The surface this nanobody covers on DNA polymerase III PolC-type is a helical patch of acidic and hydrophobic side chains, bordered by loops and a strand.

Target sequence: MGLDFTAIDFETANSSSASACSVGLARVRDGRVVASEGWLIRPPDGHDRFFEINVGIHGIRASDVDTAQTWSEQLPRLLDFVGDDVLVAHNAGFDMRVLRSACEATGHVPPPARYLCSVHVARKTYDLPSYRLPFVAAAAGHLDFAHHDATADALACAQIVIDAAARAGAGDLIELAMLLGVRIPQIPQPVPASAA

Starting nanobody: QVQLVESGGGLVQAGGSLRLSCTASGYSLSIFAMAWYRQAPGKERELVAAIGRAGGTNYADSVKGRFTISRDNTKNTVSLQMDSLKPEDTAVYYCNAARALRGPSDLEEFWGQGTQVTVSS

Computed backbone of the complex, before any changes:
Amino acid sequence: MGLDFTAIDFETANSSSASACSVGLARVRDGRVVASEGWLIRPPDGHDRFFEINVGIHGIRASDVDTAQTWSEQLPRLLDFVGDDVLVAHNAGFDMRVLRSACEATGHVPPPARYLCSVHVARKTYDLPSYRLPFVAAAAGHLDFAHHDATADALACAQIVIDAAARAGAGDLIELAMLLGVRIPQIPQPVPASAA
Amino acid sequence: QVQLVESGGGLVQAGGSLRLSCTASGYSLSIFAMAWYRQAPGKERELVAAIGRAGGTNYADSVKGRFTISRDNTKNTVSLQMDSLKPEDTAVYYCNAARALRGPSDLEEFWGQGTQVTVSS
Repeated sequence: MGLDFTAIDFETANSSSASACSVGLARVRDGRVVASEGWLIRPPDGHDRFFEINVGIHGIRASDVDTAQTWSEQLPRLLDFVGDDVLVAHNAGFDMRVLRSACEATGHVPPPARYLCSVHVARKTYDLPSYRLPFVAAAAGHLDFAHHDATADALACAQIVIDAAARAGAGDLIELAMLLGVRIPQIPQPVPASAA
Repeated sequence: QVQLVESGGGLVQAGGSLRLSCTASGYSLSIFAMAWYRQAPGKERELVAAIGRAGGTNYADSVKGRFTISRDNTKNTVSLQMDSLKPEDTAVYYCNAARALRGPSDLEEFWGQGTQVTVSS
């Protein structure tokens, strides 16, 4: 009965939505970060080429993930961390597409989690020239973080939503979404073959 | 268990006013975020106005400046003052109470039965 969620951030090896090469997670309970984790991921076969522009952004190279768990191997750890939480991400459509696509590419059904976009929250909370993560995090009073590190980015995203809830006087995520007029959609689920 | 009861609907001429009220028996509304939704025939239900536990508000663009949501926790009521009514405001209006339980994806939510508002030209 408080402001509870898990912030999530993925880095990707290339333009494929299935090419996750790291994940960062921050669990929020009662408006406070209570746990954070992050790890490297070896992207699925067919989605594992590392583009120079992506490496330039996040610093993760193919050699860094050679011994990392595959998507399938790390997925139970990810799902155990997030549990039944609403997922929060900055530009959340991207991160939810990564989660969904990597699951589908490896034969897993994506979790039916609901999600909230911290960009959408920020547009209703702050008047800024840019809603990219560093600008919004600074407006939320969260400075001095290693942007493009997945764990640091997830933590920054969590702090944005915590600050927005405090400014709105919202005691939980449902109340925040109602007060800001922001949706909490569900991750798209695959259409059952029999329904097609 | 929680029964939300709406009142104040009816027929009104364009430009007129109505005040909707919502209350619950046997349960305090003070722990919920409250909202009014509406549904016109052949359309999806849409948010009209919301009010948080601390009094913050949000309005659909189509009703801003014309509708005012308020709550009175001592009377256990939520109200929607609807001024400058237009024919396109014609709909069934539903009271909604919501809060998170035991985690962010666990929702406690209640709906009223709805009250008809009809705005004639």

Numbering runs sequentially along each chain, without an antibody scheme. All structures, and all verdicts on whether binding rises, falls or holds, come from computation rather than measurement. Each design is built on, and compared with, the best so far, called the parent sequence.

What happens with G to S at position 52, N to G at position 58 and L to I at position 107? In CDR2, G52 grazes target E175 and L179, while N58 hydrogen-bonds to the M178 backbone and rests on L179. In CDR3, L107 lies against target I174. Predicted affinity increases, and all three substitutions enter the parent sequence. S52 packs on E175 and L179 and hydrogen-bonds to the target's G169 backbone, G58 loses the asparagine's bond, and I107 stays on I174. Serine's added contacts may help, but its effect is not isolated.

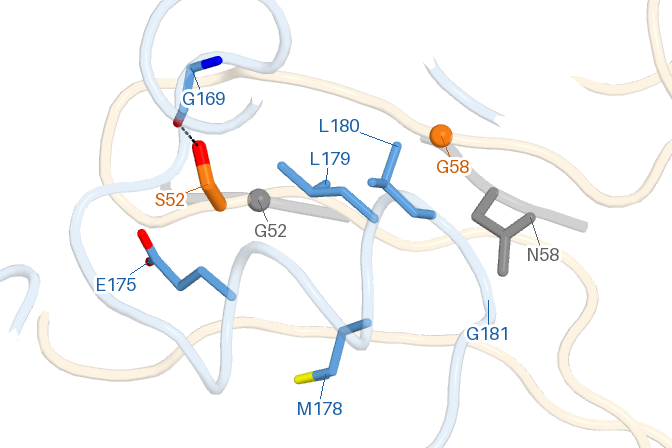
G to S at position 52 and N to G at position 58 near target G169, E175, M178 and L179, with old side chains gray, new ones orange and target residues blue. These views use one predicted model apiece and draw its polar contacts as dashes; the text follows the consensus of the predictions, so the two can differ.

How does R to M at position 102 fare? This CDR3 arginine only brushes target M1. Predicted affinity is essentially unchanged, and the parent sequence stays. Methionine makes the same faint contact, so the charge here probably matters little.

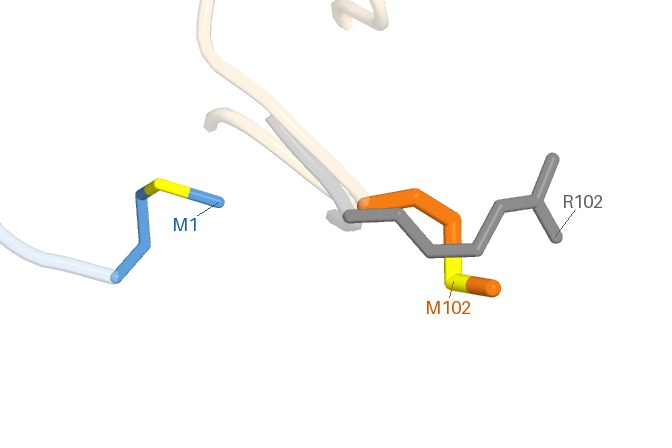
R to M at position 102 beside target M1.

What about A to N at position 33, R to L at position 53 and P to Y at position 104? A33, in CDR1, sits against target E175 and M178. R53 forms salt bridges with target D172 and E175, and P104 rests on target V86. The design is expected to be a far weaker binder. It has no reliable pose, so lost charge pairing and crowding by larger side chains are only possible explanations.

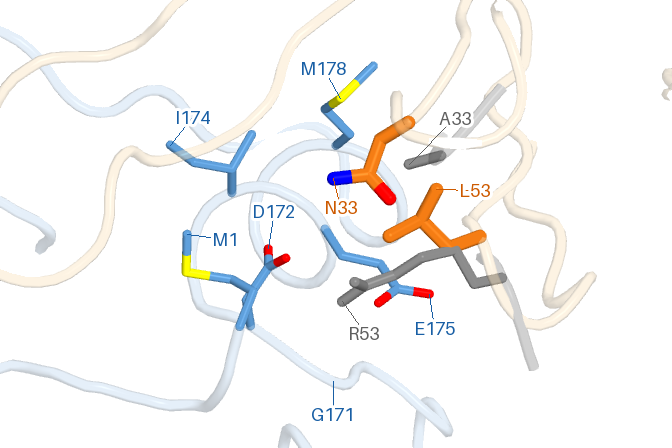
A to N at position 33 and R to L at position 53 near target D172, E175 and M178.

What follows from I to L at position 51, G to L at position 58 and P to K at position 104? I51 and G58 skim target L179, and P104 contacts target V86. Predicted affinity decreases sharply. The binder cannot be placed with confidence, though replacing both a glycine and a proline might disturb its loop shapes.

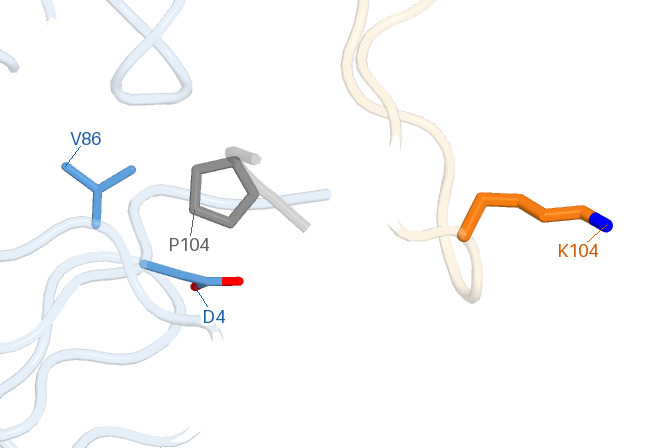
P to K at position 104, overlaid on the parent's pose near target D4 and V86.

How do R to T at position 53, Y to R at position 59 and G to A at position 103 act together? R53 pairs with the target's two acids, while Y59 and G103 lightly touch target L179 and M1, respectively. The combination is predicted to be very damaging. T53 hydrogen-bonds to E175 but forms no salt bridge, R59 has no lasting contact, and A103 meets target D84. Losing the charge pairing is a likely contributor.

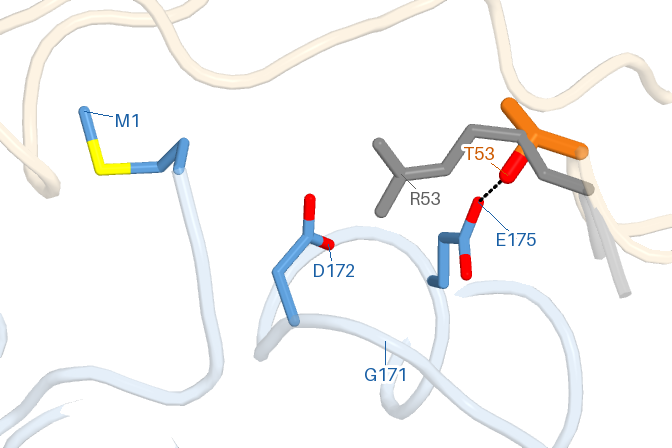
R to T at position 53 near target D172 and E175.

And if R to T at position 53 comes with A to V at position 50? Alongside R53's salt bridges, A50 fits against target M178 and L179. A much weaker binder is expected, and no dependable pose emerges. Threonine cannot supply the charge, which leaves valine's own effect unknown.

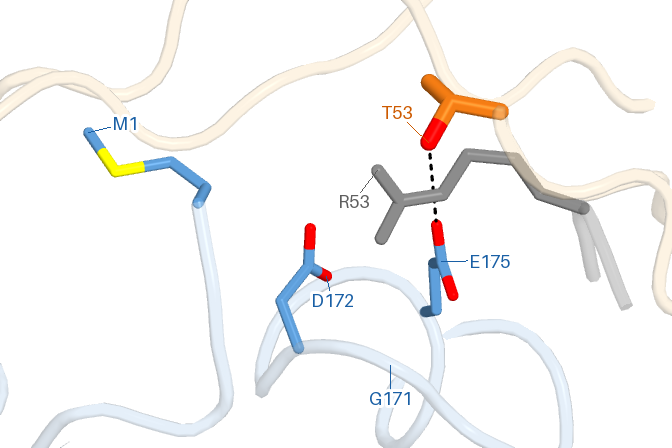
R to T at position 53 beside target G171, D172 and E175.

What comes of A to R at position 33 with R to K at position 53? A33 touches target E175 and M178, and R53 engages D172 and E175. Predicted affinity falls steeply, leaving the pose uncertain. Lysine keeps the charge but may lack arginine's reach and hydrogen-bonding geometry, or R33 may be too large for its site.

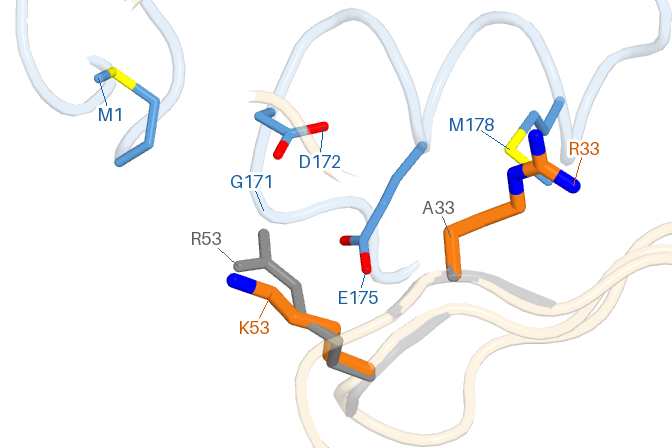
A to R at position 33 and R to K at position 53, overlaid on the parent's pose near target D172, E175 and M178.

What does G to A at position 56 do? This CDR2 glycine makes glancing contact with target A168, G169 and L179. The substitution is predicted to be advantageous and joins the parent sequence. A56 packs on G169, its methyl group plausibly filling a small gap. Elsewhere, binder L47 reaches target G181 and I107 reaches target R114, while a few contacts fade, including S52's hydrogen bond.

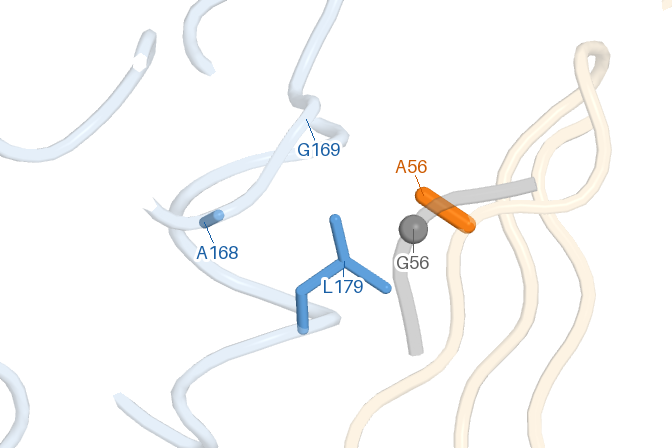
G to A at position 56 near target A168, G169 and L179.

What is the effect of R to F at position 53 alone? Besides its salt bridges, R53 hydrogen-bonds to target E175 through its backbone. Predicted affinity decreases greatly. F53 keeps that backbone bond and lies against E175, but an uncharged ring cannot pair with acids. This isolated substitution is the clearest evidence that the salt bridges matter.

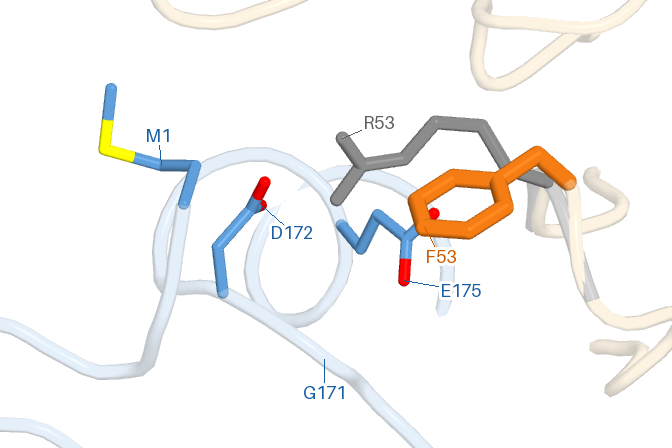
R to F at position 53 near target D172 and E175.

How does the interface respond to A to K at position 50, G to F at position 58 and A to L at position 98? A50 contacts target M178 and L179, G58 grazes L179, and A98 in CDR3 meets M178. The design is expected to be a far weaker binder, with no trustworthy pose. Each substitution adds bulk, which may hold the nanobody away from the helix.

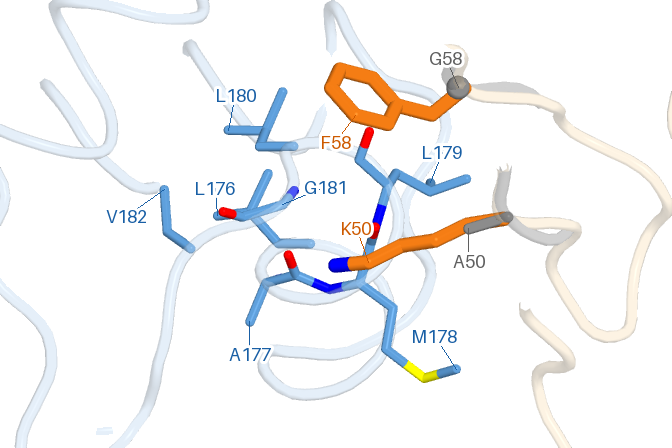
A to K at position 50 and G to F at position 58, overlaid on the parent's pose near target M178, L179 and G181.

What about P to I at position 104, S to D at position 105 and I to V at position 107? P104 now only brushes the target around D84 to V86, whose backbone S105 hydrogen-bonds to, and I107 rests on target R114 and I174. Predicted affinity decreases. I104 gains packing on target V86, I174 and I184, but D105 loses the hydrogen bonds and V107 loses R114. Aspartate may also be repelled by target D84.

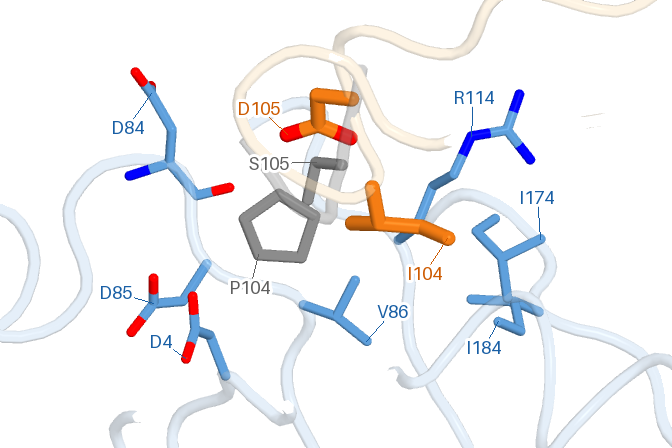
P to I at position 104 and S to D at position 105 near target D84, D85, V86, R114 and I174.

Where do A to R at position 50 and I to M at position 107 lead? A50 lies on target M178 and L179, and I107 on R114 and I174. The pair is predicted to be severely damaging, and no convincing pose is found. As with valine and lysine at position 50, crowding is plausible, but none of the three is tested alone.

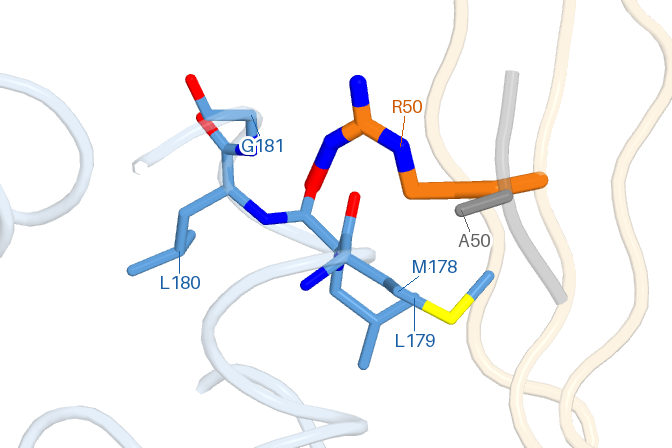
A to R at position 50 near target M178 and L179.

What does T to R at position 57 bring? T57 sits at the edge of target L179. The substitution is predicted to be tolerated, with no gain, and is not carried forward. R57 remains just as peripheral, apparently finding no charged partner.

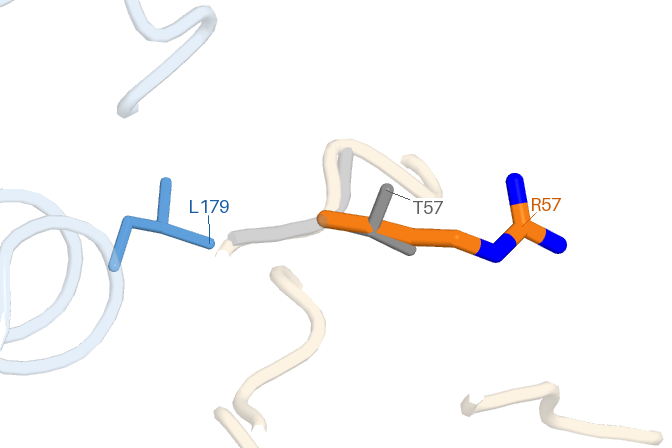
T to R at position 57 beside target L179.

How do A to F at position 100 and L to G at position 101 fare? Both original CDR3 residues skim target M1, and A100 also grazes I174. A stronger binder is expected, and this becomes the parent sequence. F100 packs against target M1, V86, D172, L173 and I174, while G101 makes no steady contact. Binder P104 settles on D84 and D85, and L47 leaves G181. The ring probably fills a largely hydrophobic hollow, although glycine's flexibility may share the credit.

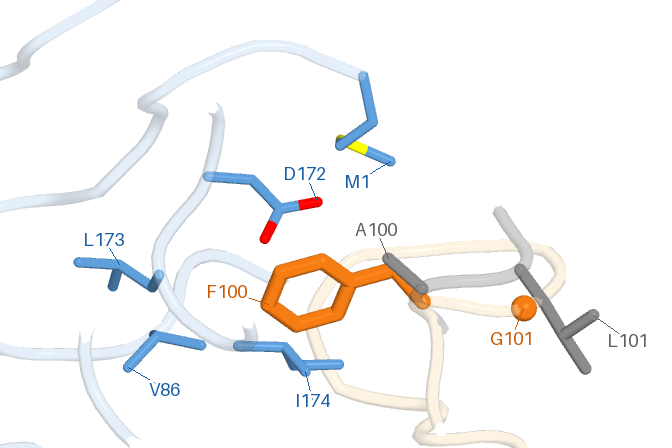
A to F at position 100 and L to G at position 101 near target M1, V86, D172, L173 and I174.

What results from T to A at position 57 with S to T at position 105? T57 brushes target L179, and S105 hydrogen-bonds to the target's D84 backbone. Predicted affinity holds about level, so the parent sequence stands. A57 stays marginal, while T105 uses its backbone to hydrogen-bond to target R114, perhaps offsetting the lost bond.

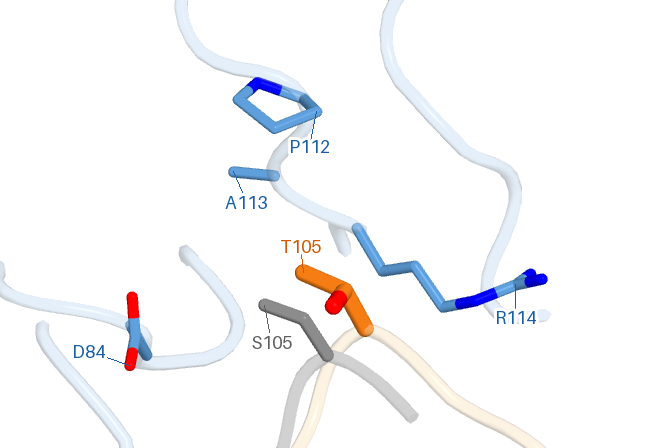
S to T at position 105 near target D84 and R114.

The best design overall carries S52, A56, G58, F100, G101 and I107. It is expected to be a much stronger binder than the start, and its interface is modelled with confidence.

Final sequence: QVQLVESGGGLVQAGGSLRLSCTASGYSLSIFAMAWYRQAPGKERELVAAISRAGATGYADSVKGRFTISRDNTKNTVSLQMDSLKPEDTAVYYCNAARFGRGPSDIEEFWGQGTQVTVSS

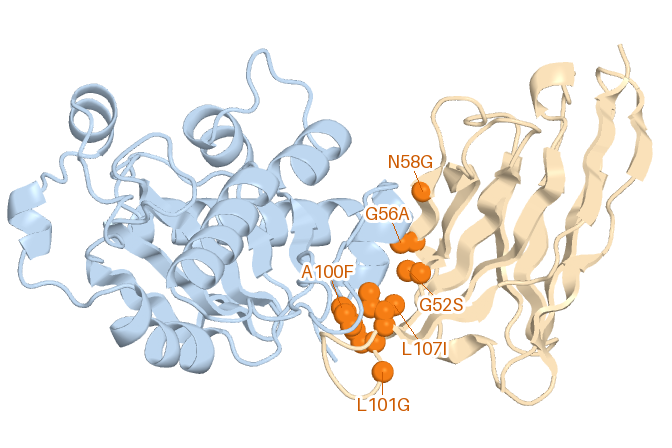
The final complex, with the target pale blue, the binder pale orange and side chains that differ from the start as orange spheres.

Against this target, the predictions favor arginine at binder position 53, paired with target D172 and E175. Every design that replaces it has much lower predicted affinity. They also favor small residues along the target helix: alanines at 33, 50 and 98 against M178, serine at 52 against E175, and alanine at 56 against G169. In CDR3, the preferred arrangement is an aromatic ring at 100 among target M1, V86, L173 and I174, with glycine at 101. Proline at 104 and serine or threonine at 105 suit the region around target D84, and isoleucine at 107 covers R114 and I174.

Binder positions 57 and 102 appear permissive. The predictions argue against bulk at 33, 50, 58 and 98 and against an acid at 105, although those warnings all come from combined substitutions.